# Tuning a minibinder against a DUF4404 family protein

The target is a DUF4404 family protein from Gammaproteobacteria.

Target sequence: MSNKEIRELLARLQNEIQKTELDDDTLAAVRELDTDIDDLLDPEGHRAETDTVLEKARELETNFATEHPTIERFLREVIDVLVRMGI

Starting minibinder sequence: SSYAEQMALIKEILKTAFKIEAILEELIILDPENAEKYEKLLKEHKYIAYEYKKQREGGPSESVEEYRKKLEELKKTAKELEKRLAEVKAANA

The predicted pose of the binder on its target:
């Protein structure tokens, strides 16, 4: 199930972020993205918009590409799953 | 101004709420015996985050004092959950 796959990716992303020294605003942005994705997966309703979530994810992926390629890779995988789900 | 301080506090409330949610998501995985308690807390803090995201976009609807009180409550919760996460990680190591 794609929901299980994306939850596992998010857990790995959070673990990698703990190992990385990120500035406060960047850390908050990643945590907000994680929250928005979890909100989209909630069967009781979607409080985040799909296009906004994808836009946030792509921006963060680009920001990580040079200095944190492992984090960037996890974000790319998250984006790929979201696209496959039609989110 | 009051507006600027309110908006800064809303931002800090959201940062703290997102941190709490991230910690709870880890705890659900790492401490599954207590997952039901963590999932209830997670749902509560998702609602808090939703309410303050509305205020970030639509403008403040609470006083500076009310925002400060909320932020202090969330910081206390975050600190308690950080301690619990550290205990669980040490036990699982």
């Amino acid at each position: 199930m794609s929901n299980k796959e994306i939850r596992e990716l998010l857990a790995r992303l959070q673990n990698e972020i703990q190992k990385t020294e990120l500035d406060d605003d960047t850390l908050a942005a990643v945590r907000e993205l994680d929250t928005d994705i979890d909100d989209l997966l909630d069967p009781e309703g979607h409080r985040a918009e799909t296009d906004t979530v994808l836009e946030k994810a792509r921006e963060l992926e680009t920001n990580f590409a040079t200095e944190h390629p492992t984090i960037e890779r996890f974000l790319r995988e998250v984006i790929d799953v979201l696209v496959r789900m039609g989110i | 101004s009051s507006y600027a301080e309110q908006m800064a506090l809303i931002k800090e409330i959201l940062k703290t709420a997102f941190k709490i949610e991230a910690i709870l998501e880890e705890l659900i995985i790492l401490d599954p015996e207590n997952a039901e308690k963590y999932e209830k807390l997670l749902k509560e803090h998702k609602y808090i985050a939703y309410e303050y995201k509305k205020q970030r976009e639509g403008g403040p609807s609470e006083s500076v004092e009310e925002y400060r009180k909320k932020l202090e409550e969330l910081k206390k919760t975050a600190k308690e959950l950080e301690k619990r996460l550290a205990e669980v990680k040490a036990a699982n190591a």

All structures and effects on binding here are computed rather than measured, and reflect how a structure prediction model judges the interface.

## The target helix around Glu32 and Thr35

What happens when F18Q puts a polar amide on the binder's first helix? Predicted affinity decreases sharply. In the starting design, Phe18 rests against the target's Arg31, Glu32 and Thr35. With glutamine, the binder cannot be placed reliably, which suggests that the ring helps to seat it.

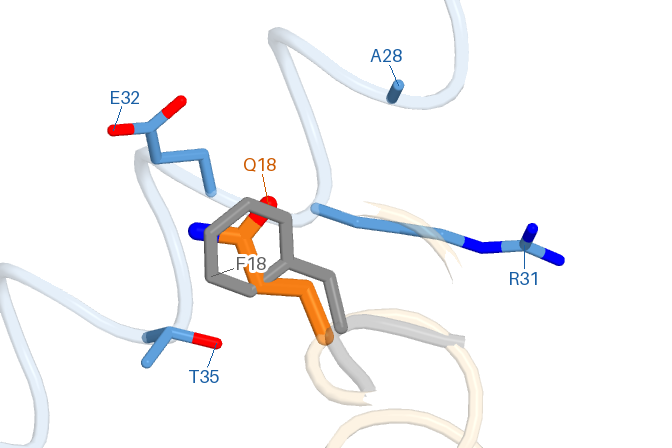
F18Q overlaid on the earlier design's pose, with the old side chain gray, the new one orange, and target Ala28, Arg31, Glu32 and Thr35 blue. Here and below, any dashes link polar atoms that lie close in one sampled model; the text goes by what most predictions agree on, which may be fewer bonds.

How does K53R, which keeps a positive charge on the second helix, compare? This candidate is a poorer predicted binder than the start. Lys53 forms a salt bridge with target Asp36, but the arginine version has no dependable pose, so its contacts cannot explain the loss.

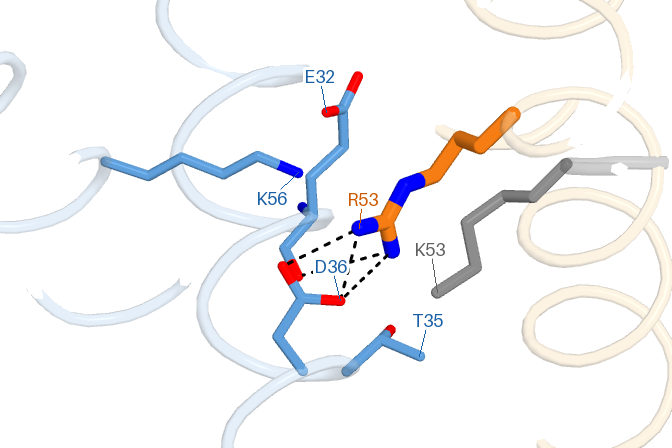
K53R with target Glu32, Thr35, Asp36 and Lys56.

What if position 18 stays hydrophobic, as in F18L? The predicted effect is strongly negative, and the starting design remains the current lead. Again the binder's placement is uncertain. Leucine probably cannot reproduce the broad, flat face that phenylalanine lays against the target helix.

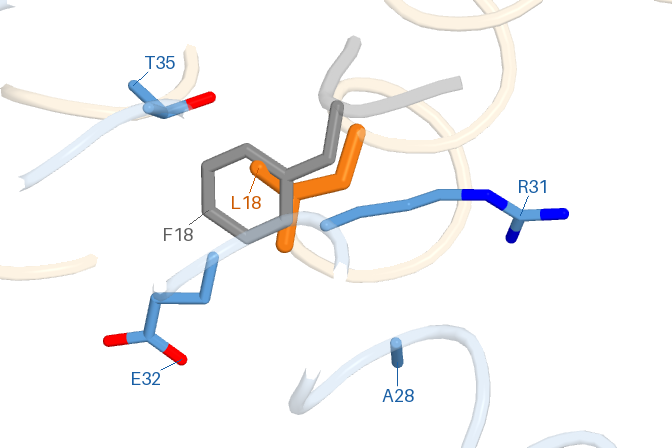
F18L beside target Ala28, Arg31, Glu32 and Thr35.

## Charged side chains along the target's helix and loop

What does reversing a charge on the first helix with E25K do? Predicted affinity increases greatly, and this candidate becomes the current lead. Glu25 sits close to the similarly charged Asp34 and Asp38 of the target, whereas Lys25 forms salt bridges with both. Turning repulsion into attraction appears to outweigh the costs: binder Phe18 loses contact with target Arg31, binder Lys89 loses its hydrogen bond to target Gln18, and binder Arg56 comes near target Lys56.

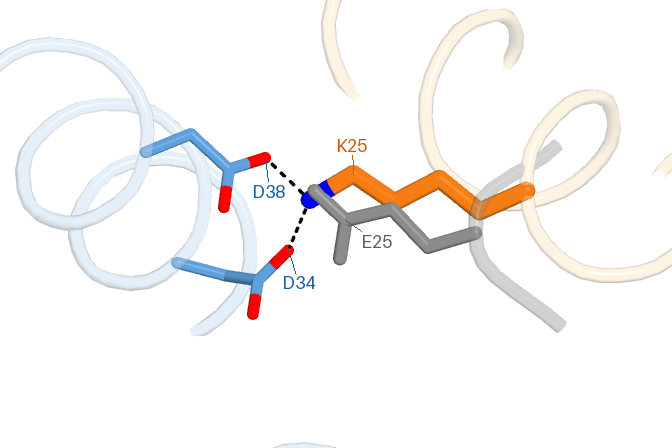
E25K with target Asp34 and Asp38.

Does removing a charge from the same helix with K19Q matter? Predicted affinity is essentially unchanged, so the mutation is not kept. Glutamine leans on target Arg31 as lysine does, and binder Phe18 regains its contact with that arginine. The packing at position 19 does not seem to need a charge.

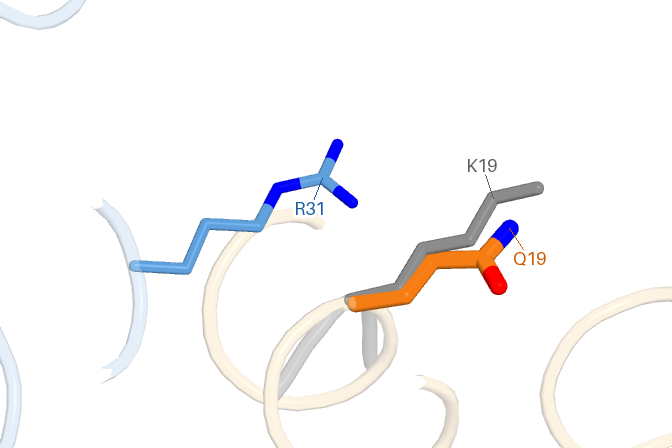
K19Q next to target Arg31.

What comes of trading a ring for an acid on the second helix, with Y47D? The candidate outperforms the current lead in silico and takes its place, carrying E25K along. Tyr47 only grazes target His46, while Asp47 makes a salt bridge with Arg47 in a target loop. Although much of the site is acidic, this spot seems to reward a negative partner.

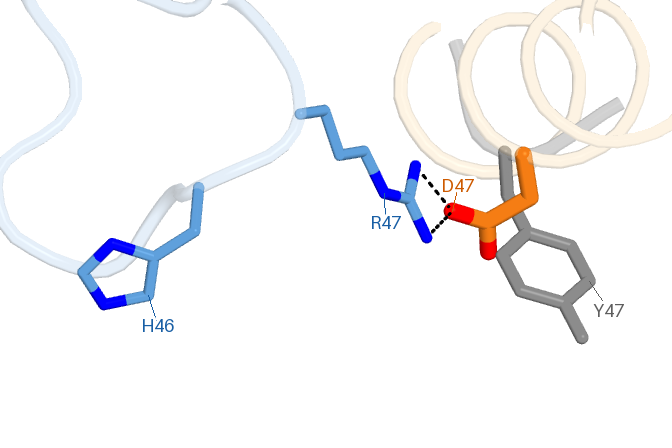
Y47D with target His46 and Arg47.

## The binder's aromatic positions

How does the same kind of trade fare in F18D? It gives a far poorer predicted binder. Asp18 touches target Arg31 and hydrogen-bonds to Thr35, but no longer covers Glu32. Among other changes, binder Arg56 loses its salt bridge to target Glu32, and binder Glu21 its hydrogen bond to target Thr35. A short acid is likely a poor substitute for the ring's surface, especially near a glutamate.

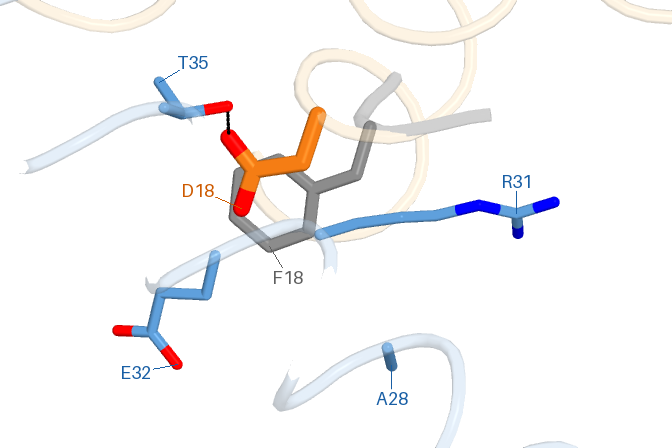
F18D among target Ala28, Arg31, Glu32 and Thr35.

And what of Y50V, which puts a small branched side chain on the second helix? Predicted affinity decreases steeply. Tyr50 lies against target Arg47, whereas valine finds no lasting contact, and binder Lys15 also stops packing against target Asp25. Aromatic rings pair well with arginine's flat charged group, and valine is presumably too short to reach it.

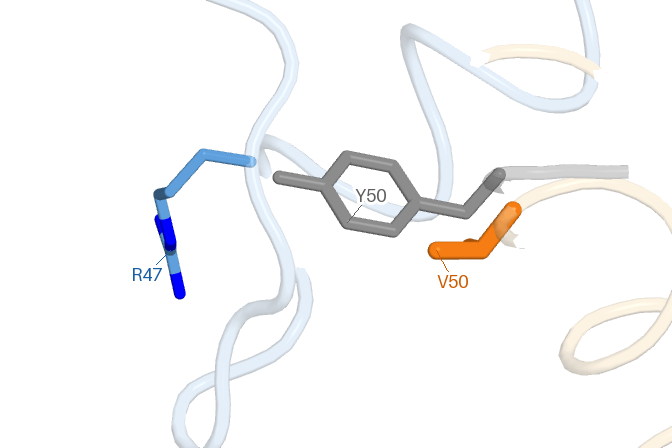
Y50V near target Arg47.

What follows when F18P brings proline into the first helix? The candidate underperforms in silico by a wide margin. Pro18 still touches target Arg31, Glu32 and Thr35, so its partners alone do not explain the result. Binder Lys15 and Ala22 lose their packing against target Asp25 and Arg31, respectively. Proline may strain the helix, and like glutamine, leucine and aspartate, it lacks an aromatic face.

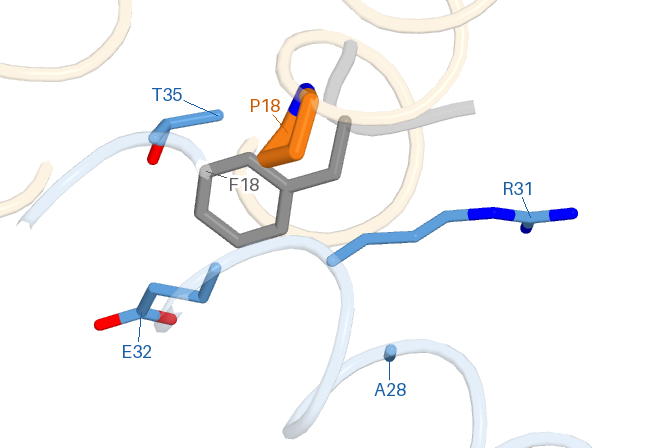
F18P with target Ala28, Arg31, Glu32 and Thr35.

## Opposite the target's Glu32 and Asp25

Are the two basic side chains in R56K interchangeable? The predicted effect of this second-helix mutation is negative. Binder Arg56 forms a salt bridge with target Glu32, despite lying near the target's own Lys56. A lysine in its place holds no stable contact, perhaps because it lacks arginine's reach and forked tip.

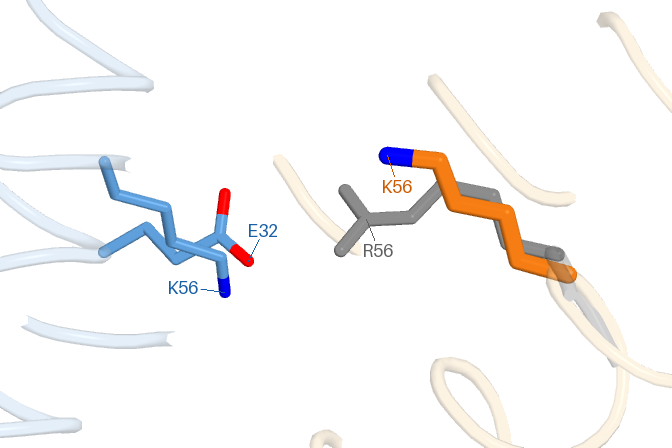
R56K with the target's Glu32 and Lys56.

What if K11G removes a side chain from the first helix altogether? The candidate performs about as well as the current lead in silico and is not adopted. The salt bridge from Lys11 to target Asp25 disappears, as does the packing of binder Lys15 against that aspartate. Lys15 keeps its own salt bridge to Asp25, which may make the one from Lys11 dispensable.

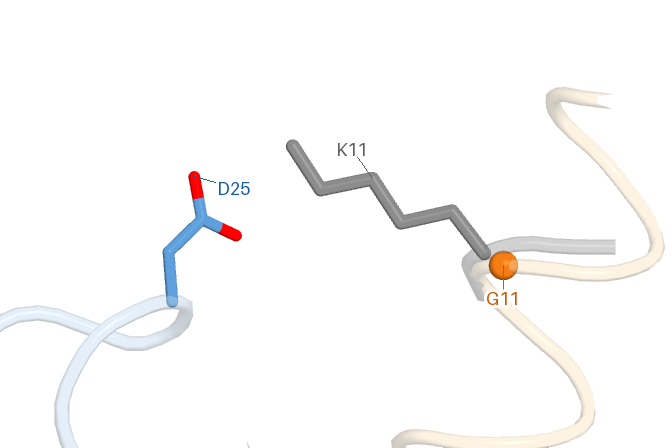
K11G beside target Asp25.

## Facing the target's loop, Thr35 and Asp25

How does a larger ring, introduced by Y50W, affect the design? The predicted effect is neutral, and tyrosine stays. Trp50 preserves the contact with target Arg47 and adds one with His46. Set beside the valine result, this suggests that a ring able to reach Arg47 matters, while extra surface adds little.

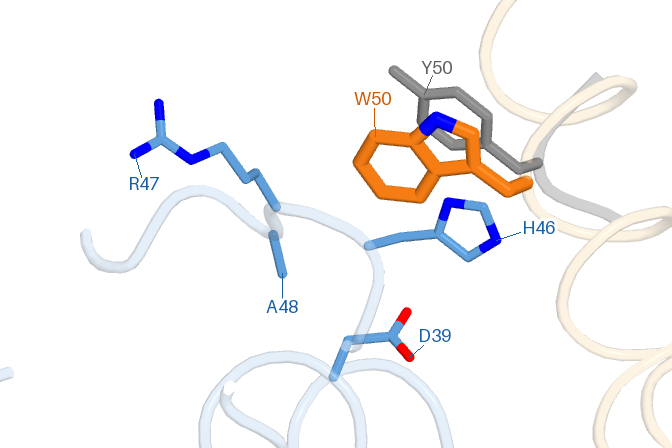
Y50W with target Asp39, His46, Arg47 and Ala48.

What does E21T, a shorter and uncharged side chain on the first helix, change? Predicted affinity stays about level, leaving the current lead in place. Threonine retains the hydrogen bond to target Thr35. Binder Tyr50 gains contacts with target Asp36 and Asp39, and binder Lys53 a salt bridge to target Glu32, but binder Lys25 loses its bridge to target Asp38. These changes may cancel out.

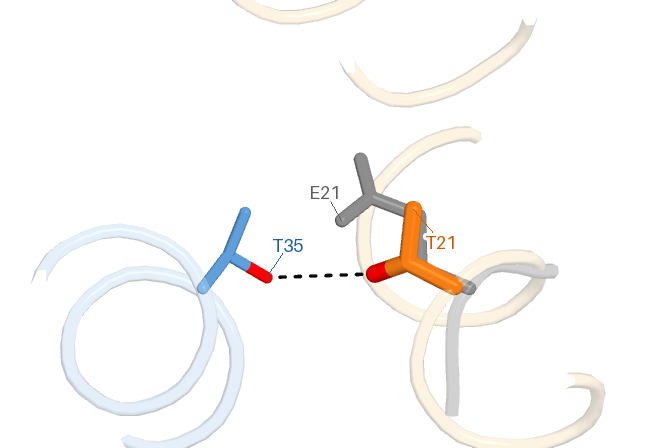
E21T next to target Thr35.

What happens when D47L makes position 47 hydrophobic? Predicted affinity decreases, so Asp47 is retained. The salt bridge to target Arg47 is gone, and leucine makes no persistent contact in return. Since tyrosine also trails aspartate here, the charge pairing is the likely advantage.

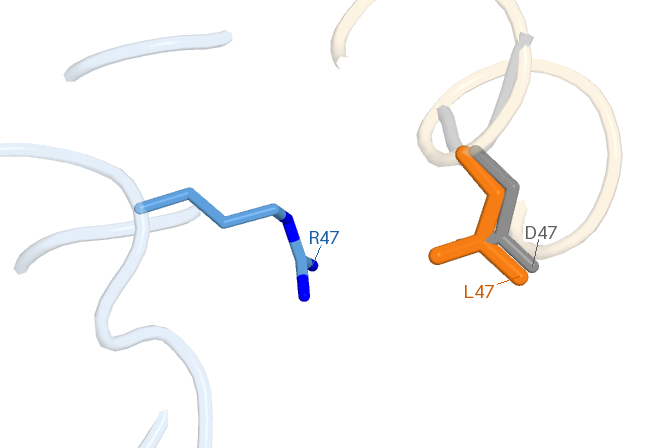
D47L near target Arg47.

And when E21I does the same at position 21? The result is a better predicted binder, which becomes the current lead. Ile21 gives up the hydrogen bond to target Thr35 and only brushes that residue. Meanwhile, binder Tyr50 gains a hydrogen bond to target Asp36, and binder Lys53 both packs against target Glu32 and forms a salt bridge with it. The benefit may be indirect: threonine also removes the negative charge and brings similar gains, but isoleucine does so while Lys25 keeps its bridge to target Asp38.

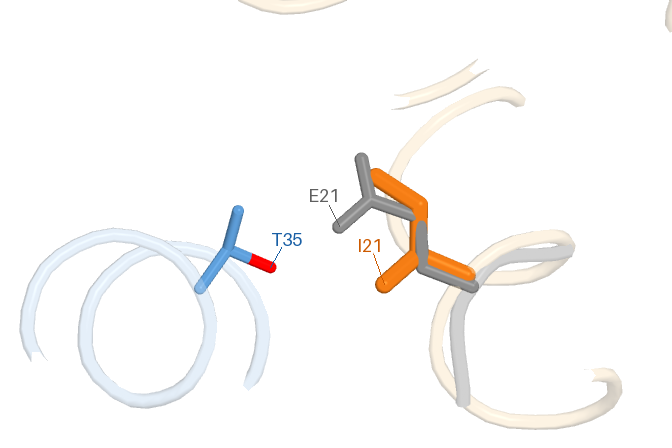
E21I with target Thr35.

Where does K11H, with its mostly neutral ring, leave the design? It underperforms the current lead in silico and is set aside. His11 replaces the salt bridge to target Asp25 with a hydrogen bond. Because glycine is tolerated here in the previous lead, that alone is an unlikely cause. Wider shifts may matter more: binder Lys15 moves its packing from target Asp25 to Asp24, while binder Asp47 and Tyr50 pick up target His46 and lose their respective bonds to target Arg47 and Asp36.

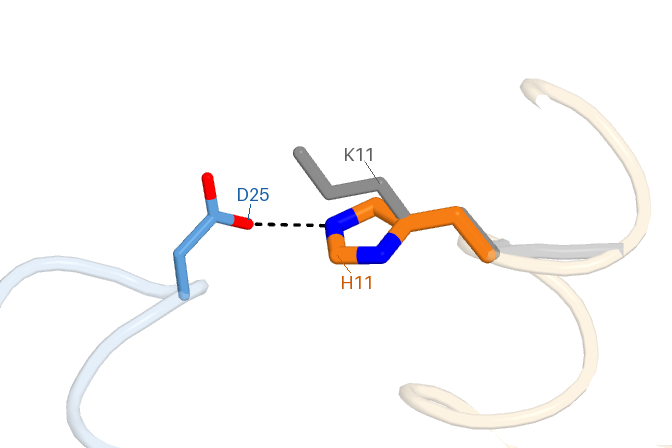
K11H beside target Asp25.

## The interface as a whole

The best design overall combines E25K, Y47D and E21I. It is a far better predicted binder than the start, and its interface is modelled with confidence.

Final sequence: SSYAEQMALIKEILKTAFKIIAILKELIILDPENAEKYEKLLKEHKDIAYEYKKQREGGPSESVEEYRKKLEELKKTAKELEKRLAEVKAANA

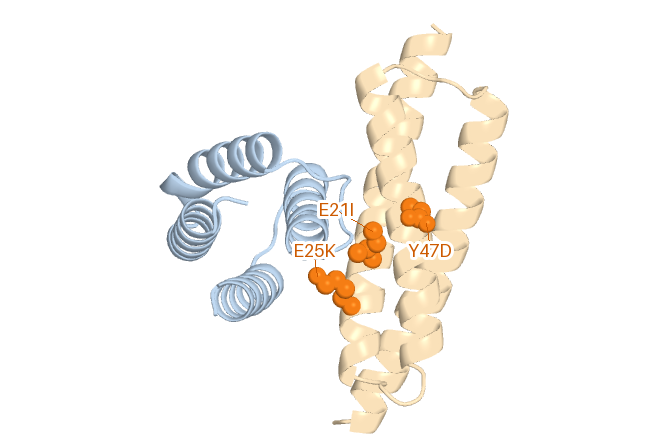
The final complex, with the target pale blue, the binder pale orange, and side chains that differ from the start as orange spheres.

The predictions favor aromatic side chains surrounded by complementary charges. Binder position 18 does best with phenylalanine against target Arg31, Glu32 and Thr35, and position 50 with tyrosine or tryptophan against target Arg47. The acidic target helix prefers positive partners: Lys25 for its Asp34 and Asp38, Lys53 for its Glu32 and Asp36, and Arg56 for its Glu32. Binder Lys46 also pairs with target Asp38, though no candidate tests it. The target's loop Arg47 calls for the opposite charge, supplied by binder Asp47.

Elsewhere on the binder, isoleucine is the preferred option at 21, while glutamine at 19 and glycine at 11 make little predicted difference. The predictions argue against losing either aromatic ring, placing an acid at 25, or using leucine at 47 or histidine at 11. They also disfavor exchanging lysine and arginine at 53 or 56, where side-chain shape appears to count along with charge.